The target was a putative zinc ribbon domain-containing protein from Bacillota.

Target sequence: MKICQSCGMGIEQDEQKGTNVDATLSEEYCIFCFKDGAFTNDLTIDQYVEIGLDYSPEYQAAGTEEEKTRIKVQARTYLATLKRWK

Starting minibinder sequence: MRRRRRRERIEEEIKIIFFEAALFTAAAADRYGSGGLSKDEAKKYKKLIKDQLRENRRIIEALLKELPEETQRRIRRLFDTHERKAEALLQ

Every structure and outcome below was computed, and none was confirmed by experiment.

The first candidate, Ala22Tyr, scored above the starting design and became the incumbent. On the binder's first helix, alanine had touched target Tyr55 and Ser56. Tyrosine kept both and reached Pro57, whose ring offers a nonpolar surface for an aromatic side chain. That extra coverage may have supplied the gain.

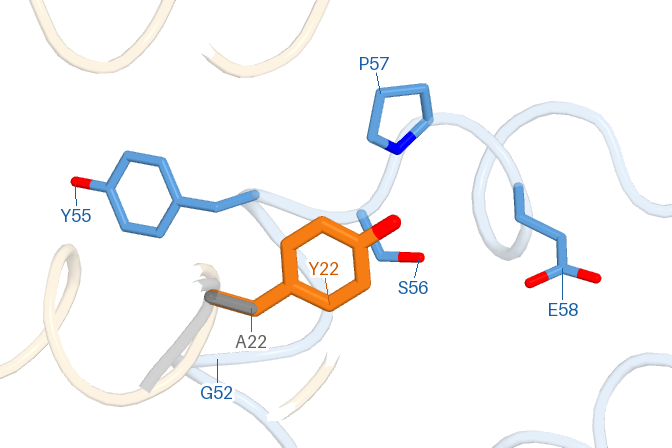
Ala22Tyr beside target Tyr55, Ser56 and Pro57, with the old side chain gray, the new one orange and target residues blue. Each close-up shows one of several predicted models, with close polar atoms joined by dashes; only those that persist from model to model count as bonds in the text.

With Leu23Phe, predicted affinity increased, and the change was carried forward. Leucine, also on the first helix, had rested against target Tyr48, Tyr78 and Leu79. Phenylalanine preserved these contacts and a backbone hydrogen bond to Tyr48 while adding the target's Cys7, Val49, Gly52 and Ala75. The larger ring probably filled this hydrophobic pocket more completely.

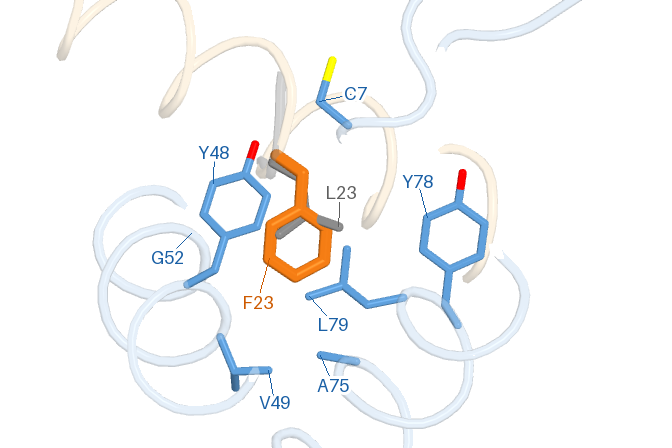
Leu23Phe among target Cys7, Tyr48, Val49, Gly52, Ala75, Tyr78 and Leu79.

Lys44Tyr/Tyr45Ile/His82Phe scored level with the incumbent and was set aside. On the second helix, Tyr44 only grazed target Glu15 and Ile31, where lysine had made firmer contact, and Ile45 kept target Phe32 but lost Ile31 and its backbone hydrogen bond. On the third helix, Phe82 traded a hydrogen bond to the target's Tyr55 backbone for nonpolar contact with that residue. Gains and losses may have cancelled.

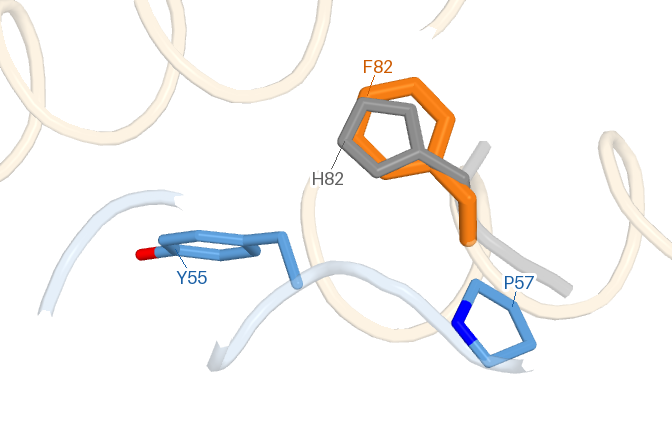
His82Phe next to target Tyr55 and Pro57.

Thr81Glu was computed to be neutral and was not kept. Both side chains lay against target Pro57 from the third helix, and the new carboxylate found no charged partner.

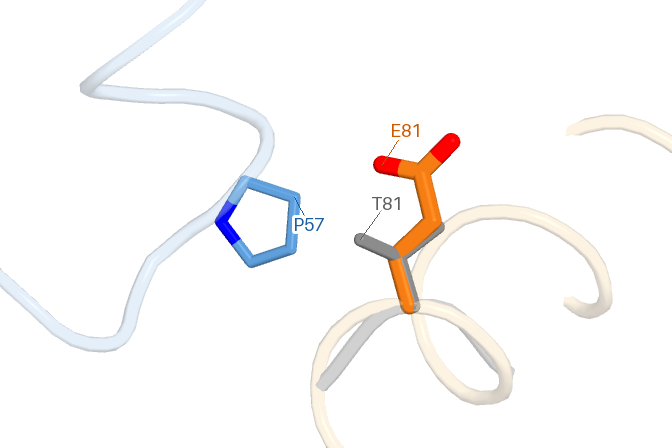
Thr81Glu beside target Pro57.

Glu20Asn/Arg31Asp/Gln52Glu left predicted affinity about where it was, so the incumbent stayed. Asn20 retained the hydrogen bond to target Tyr78 and added contact with Gly8, while Glu52 reproduced glutamine's contacts with target Met9 and Gly10. Asp31 replaced a positive charge near target Lys35 with a salt bridge, but gave up arginine's contacts with Phe32 and Thr40. Better charge pairing thus brought no net benefit in this combination.

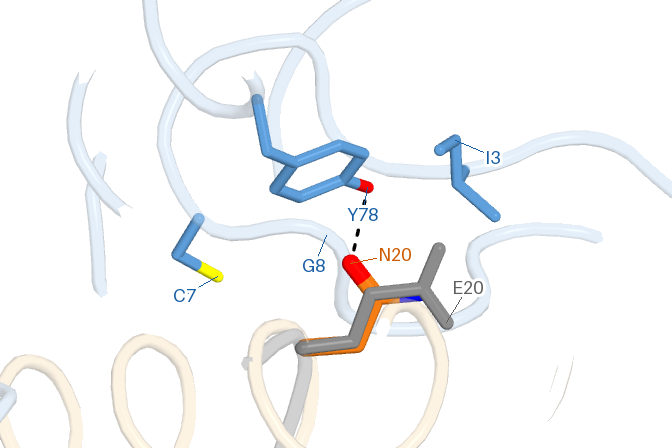
Glu20Asn near target Ile3, Cys7, Gly8 and Tyr78.

Phe24Trp scored on a par with the incumbent and was dropped. This first-helix position faced Cys7 and Met9 in a target loop. Tryptophan touched the same residues as phenylalanine, suggesting that there was room for a larger ring but little use for it.

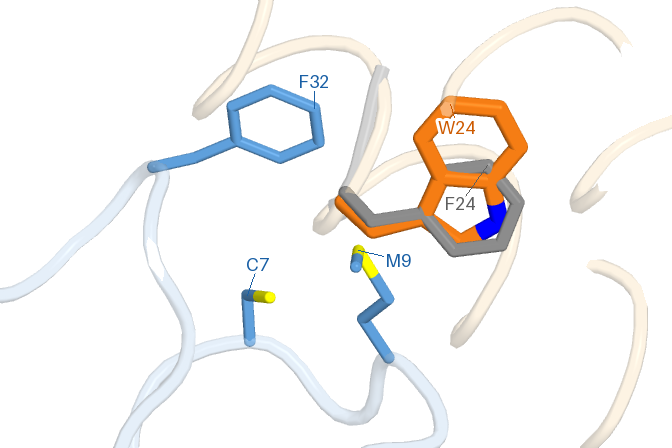
Phe24Trp by target Cys7, Met9 and Phe32.

For Phe24Met/Ala27Arg/Asp30His, predicted affinity decreased sharply, and the candidate was discarded. Met24 held target Met9 but lost Cys7, and His30 made no lasting contact where aspartate had brushed target Thr40 and Asn41. Arg27 pressed against target Phe32, Cys33 and Tyr48, which alanine had only skimmed. A long, charged side chain in that largely nonpolar space was a plausible cause, although no change was isolated.

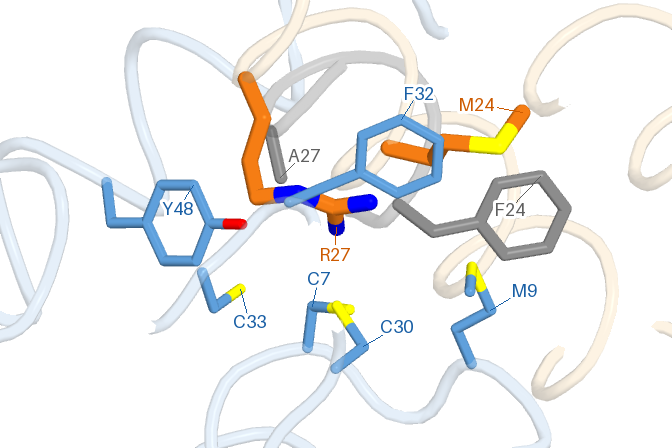
Ala27Arg and Phe24Met near target Cys7, Met9, Phe32, Cys33 and Tyr48.

Phe24Tyr made no appreciable difference to the prediction and was not adopted. The ring still met target Cys7 and Met9, and its hydroxyl gained no hydrogen bond to the target. The aromatic residues appeared interchangeable here.

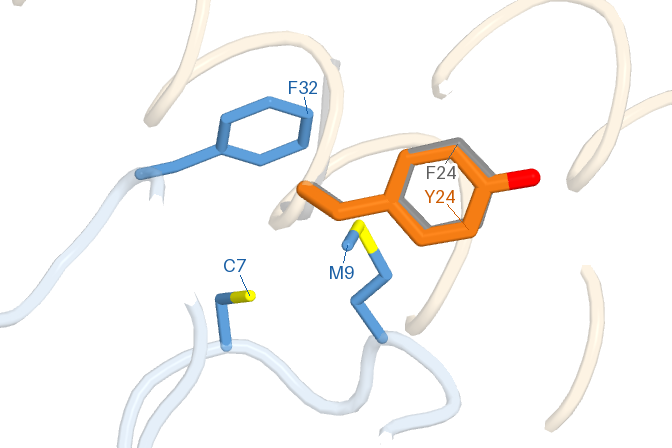
Phe24Tyr by target Cys7, Met9 and Phe32.

Phe23Val was computed to be strongly unfavorable, and phenylalanine stayed. Valine still touched target Cys7, Tyr48 and Leu79, but lost Val49, Gly52, Ala75, Tyr78 and the backbone hydrogen bond to Tyr48. The order of phenylalanine over leucine, with valine far behind phenylalanine, suggested a pocket that needed a large side chain to fill it.

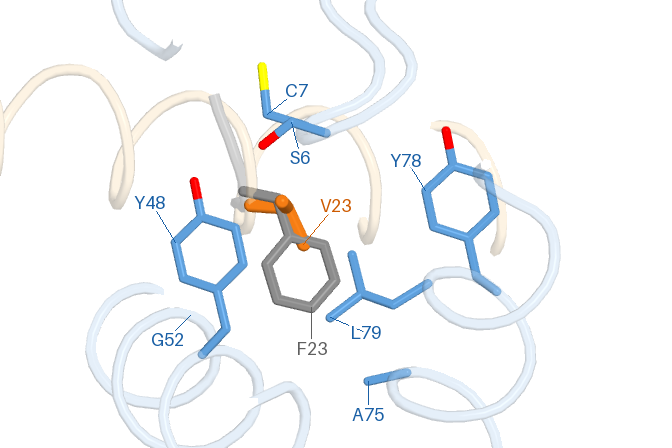
Phe23Val among target Cys7, Tyr48, Gly52, Ala75, Tyr78 and Leu79.

Glu20Thr scored alongside the incumbent without replacing it. Threonine touched target Gly8 and Tyr78 but lacked glutamate's hydrogen bond to Tyr78. That bond was apparently dispensable, or the new contact made up for it.

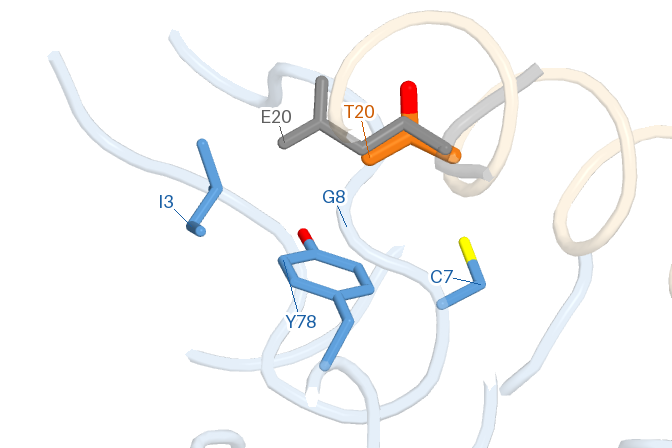
Glu20Thr near target Ile3, Cys7, Gly8 and Tyr78.

Ala28Asp scored far below the incumbent and was rejected. Alanine had sat against target Phe32 from the first helix. Aspartate kept that contact and gained a hydrogen bond to target Tyr48, while the binder's Phe23 lost touch with target Tyr78. Stripping water from a carboxylate beside an aromatic ring probably cost more than the new bond returned.

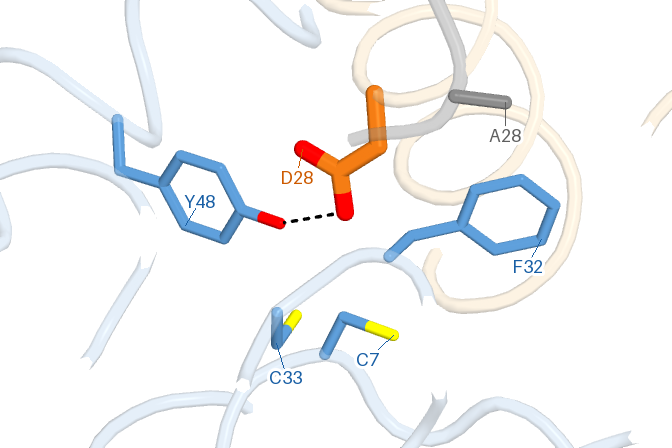
Ala28Asp near target Cys7, Phe32, Cys33 and Tyr48.

Predicted affinity held steady with Tyr22Ser, and tyrosine was retained. Serine gave up target Pro57 but formed a hydrogen bond to the Tyr55 backbone, and the binder's Phe18 came into contact with Pro57. These replacements may have compensated, so a ring at position 22 was not essential.

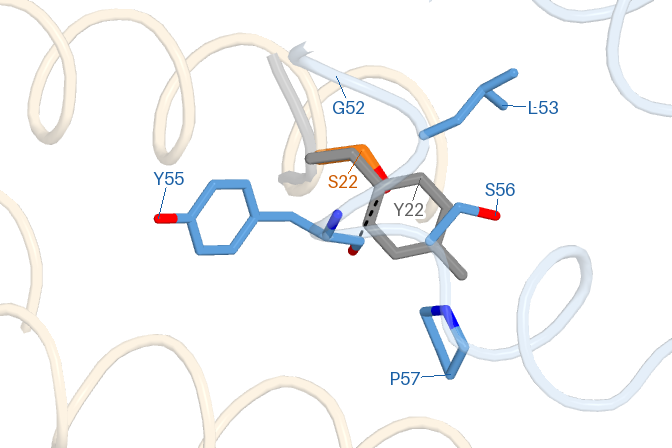
Tyr22Ser beside target Tyr55, Ser56 and Pro57.

Lys47Glu was neutral in the calculation and went no further. The second-helix lysine had been only marginally in reach of target Glu15, and glutamate made no persistent contact. The charge reversal probably lay too far out to matter.

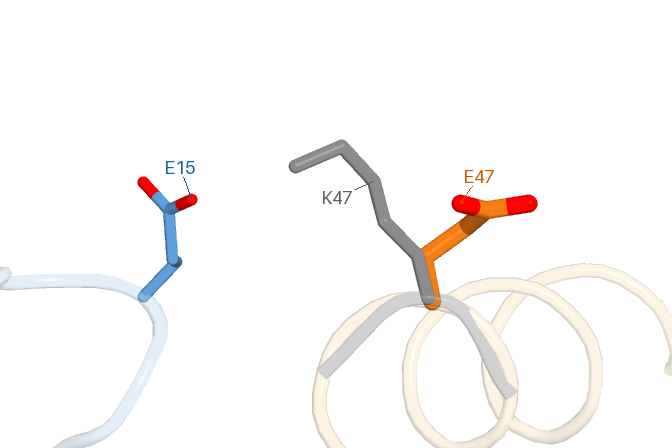
Lys47Glu near target Glu15.

Glu20Gln/Lys44Arg/Leu48Val was computed to be favorable and became the new incumbent. Gln20 kept the hydrogen bond to target Tyr78 and added another to the Gly8 backbone, a suitable role for an amide that both donates and accepts. Arg44 lost lysine's contacts with target Glu15 and Ile31. On the second helix, Val48 touched target Met9 and Phe32 as well as leucine's partner, Glu15. The new bond and the wider nonpolar contact were both plausible contributors, but their effects could not be separated.

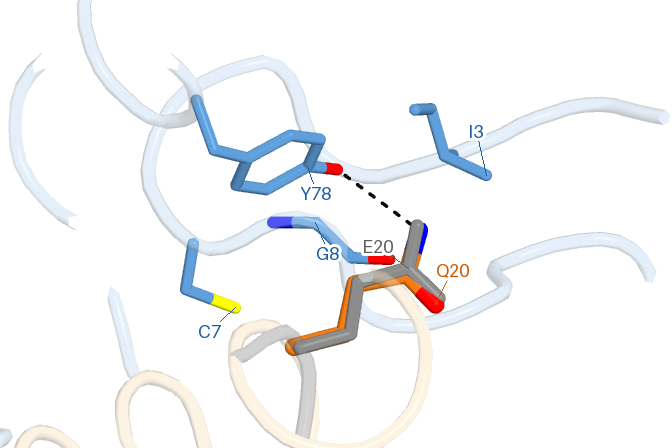
Glu20Gln near target Ile3, Cys7, Gly8 and Tyr78.

Lys15Ser/Phe19His/Ala26Val brought a large decrease in predicted affinity and was abandoned. All lay on the first helix. Ser15 lost lysine's hydrogen bond to target Gln74. His19 met target Gln74, Ala75 and Tyr78 as phenylalanine had, but with a more polar ring. Val26 added target Tyr48 to alanine's contacts with Ile51 and Tyr55. Poorer hydrophobic cover at 19 or crowding at 26 could have been responsible, though the contacts did not settle it.

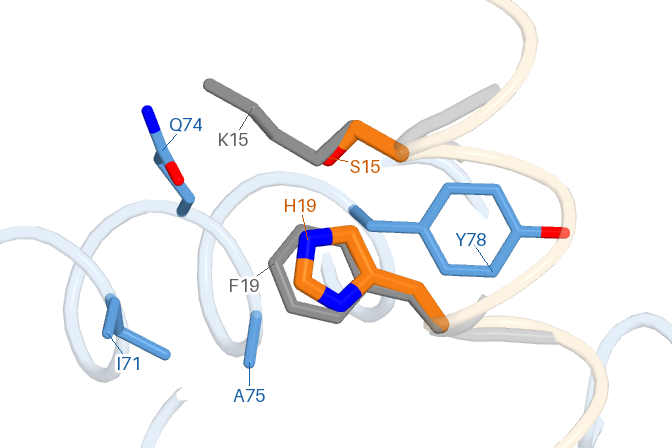
Phe19His and Lys15Ser near target Ile71, Gln74, Ala75 and Tyr78.

Arg44Leu scored about the same as the incumbent, which kept its arginine. Leucine restored contact with target Glu15 and Ile31, while the binder's Gln20 lost its bond to the target's Gly8 backbone. Arginine itself therefore seemed unnecessary for the earlier gain.

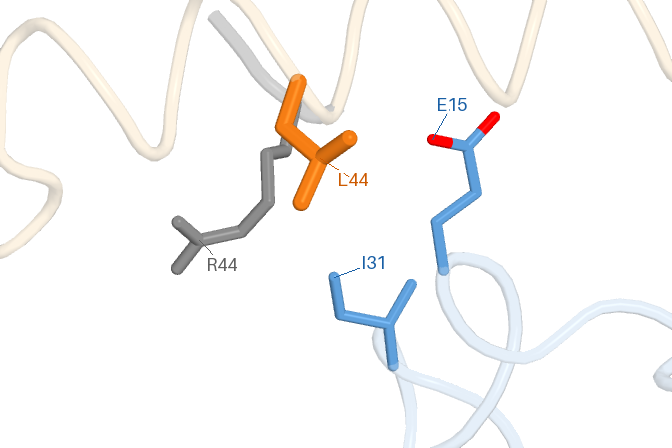
Arg44Leu beside target Glu15 and Ile31.

Lys15Arg/Tyr22Asp/Glu41Lys left predicted affinity essentially unchanged and was not carried forward. Arg15 lost the hydrogen bond to target Gln74, and Asp22 kept only Ser56 of tyrosine's target partners. On the second helix, Lys41 turned a salt bridge with target Lys35 into a pairing of positive charges. The contacts did not explain why these losses were tolerated.

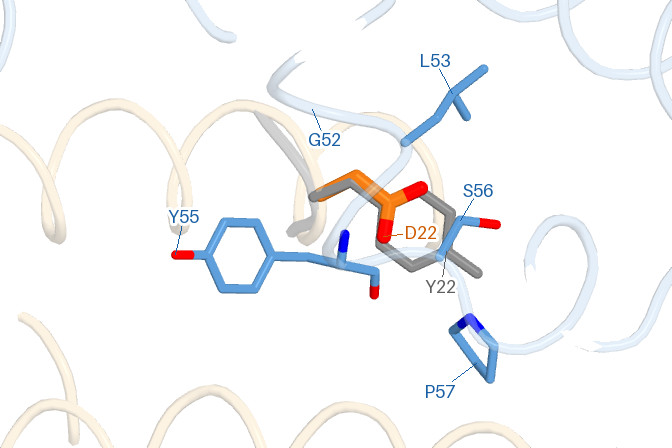
Tyr22Asp beside target Tyr55, Ser56 and Pro57.

Lys15Ala/Phe24Thr/Arg31Gln was also computed to be neutral, leaving the incumbent in place. Ala15 no longer reached target Gln74, and Thr24 held target Met9 and Phe32 but lost Cys7. Gln31 stayed against target Thr40 and removed a positive charge near Lys35, which may have offset the losses. This tolerance made positions 15 and 24 less likely culprits in the earlier large decreases.

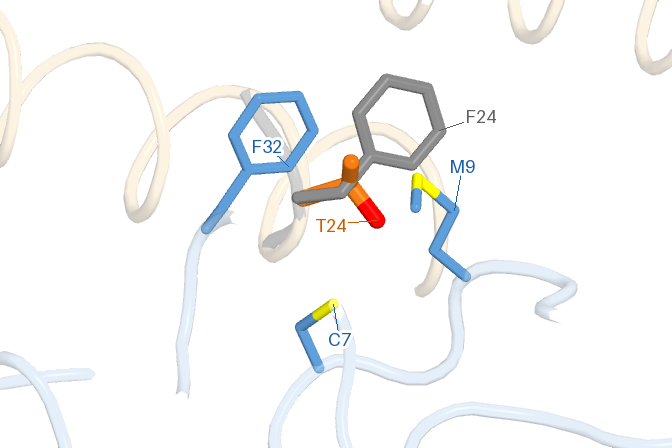
Phe24Thr by target Cys7, Met9 and Phe32.

The best design overall was the incumbent carrying Glu20Gln/Ala22Tyr/Leu23Phe/Lys44Arg/Leu48Val. It scored far above the start, and its interface was predicted with confidence.

Final minibinder sequence: MRRRRRRERIEEEIKIIFFQAYFFTAAAADRYGSGGLSKDEAKRYKKVIKDQLRENRRIIEALLKELPEETQRRIRRLFDTHERKAEALLQ

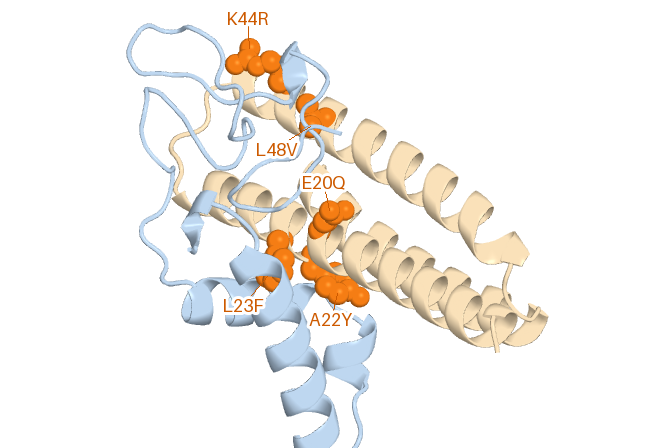
The whole final complex, with the target pale blue, the binder pale orange and side chains that differ from the start shown as orange spheres.

The predictions favored a binder whose first helix carried a well-fitted hydrophobic face. The clearest need was a large nonpolar side chain at binder position 23, where phenylalanine filled the target pocket around Tyr48, Tyr78 and Leu79. Beside it, the best design kept Phe19 against target Ala75 and Tyr78, and small alanines at 26, 27 and 28, although only 28 was changed alone. Position 22, facing target Tyr55 to Pro57, did better with tyrosine than alanine but also accepted serine. Gln20 between target Gly8 and Tyr78 and Val48 against target Met9 and Phe32 were favored as part of a joint change. Binder positions 15, 24, 31, 44, 47 and 81 tolerated substitution, and altering charge pairs at the edge showed no net benefit. The predictions argued most directly against shrinking position 23 or placing an acid at 28, and more tentatively against arginine at 27, histidine at 19 or valine at 26.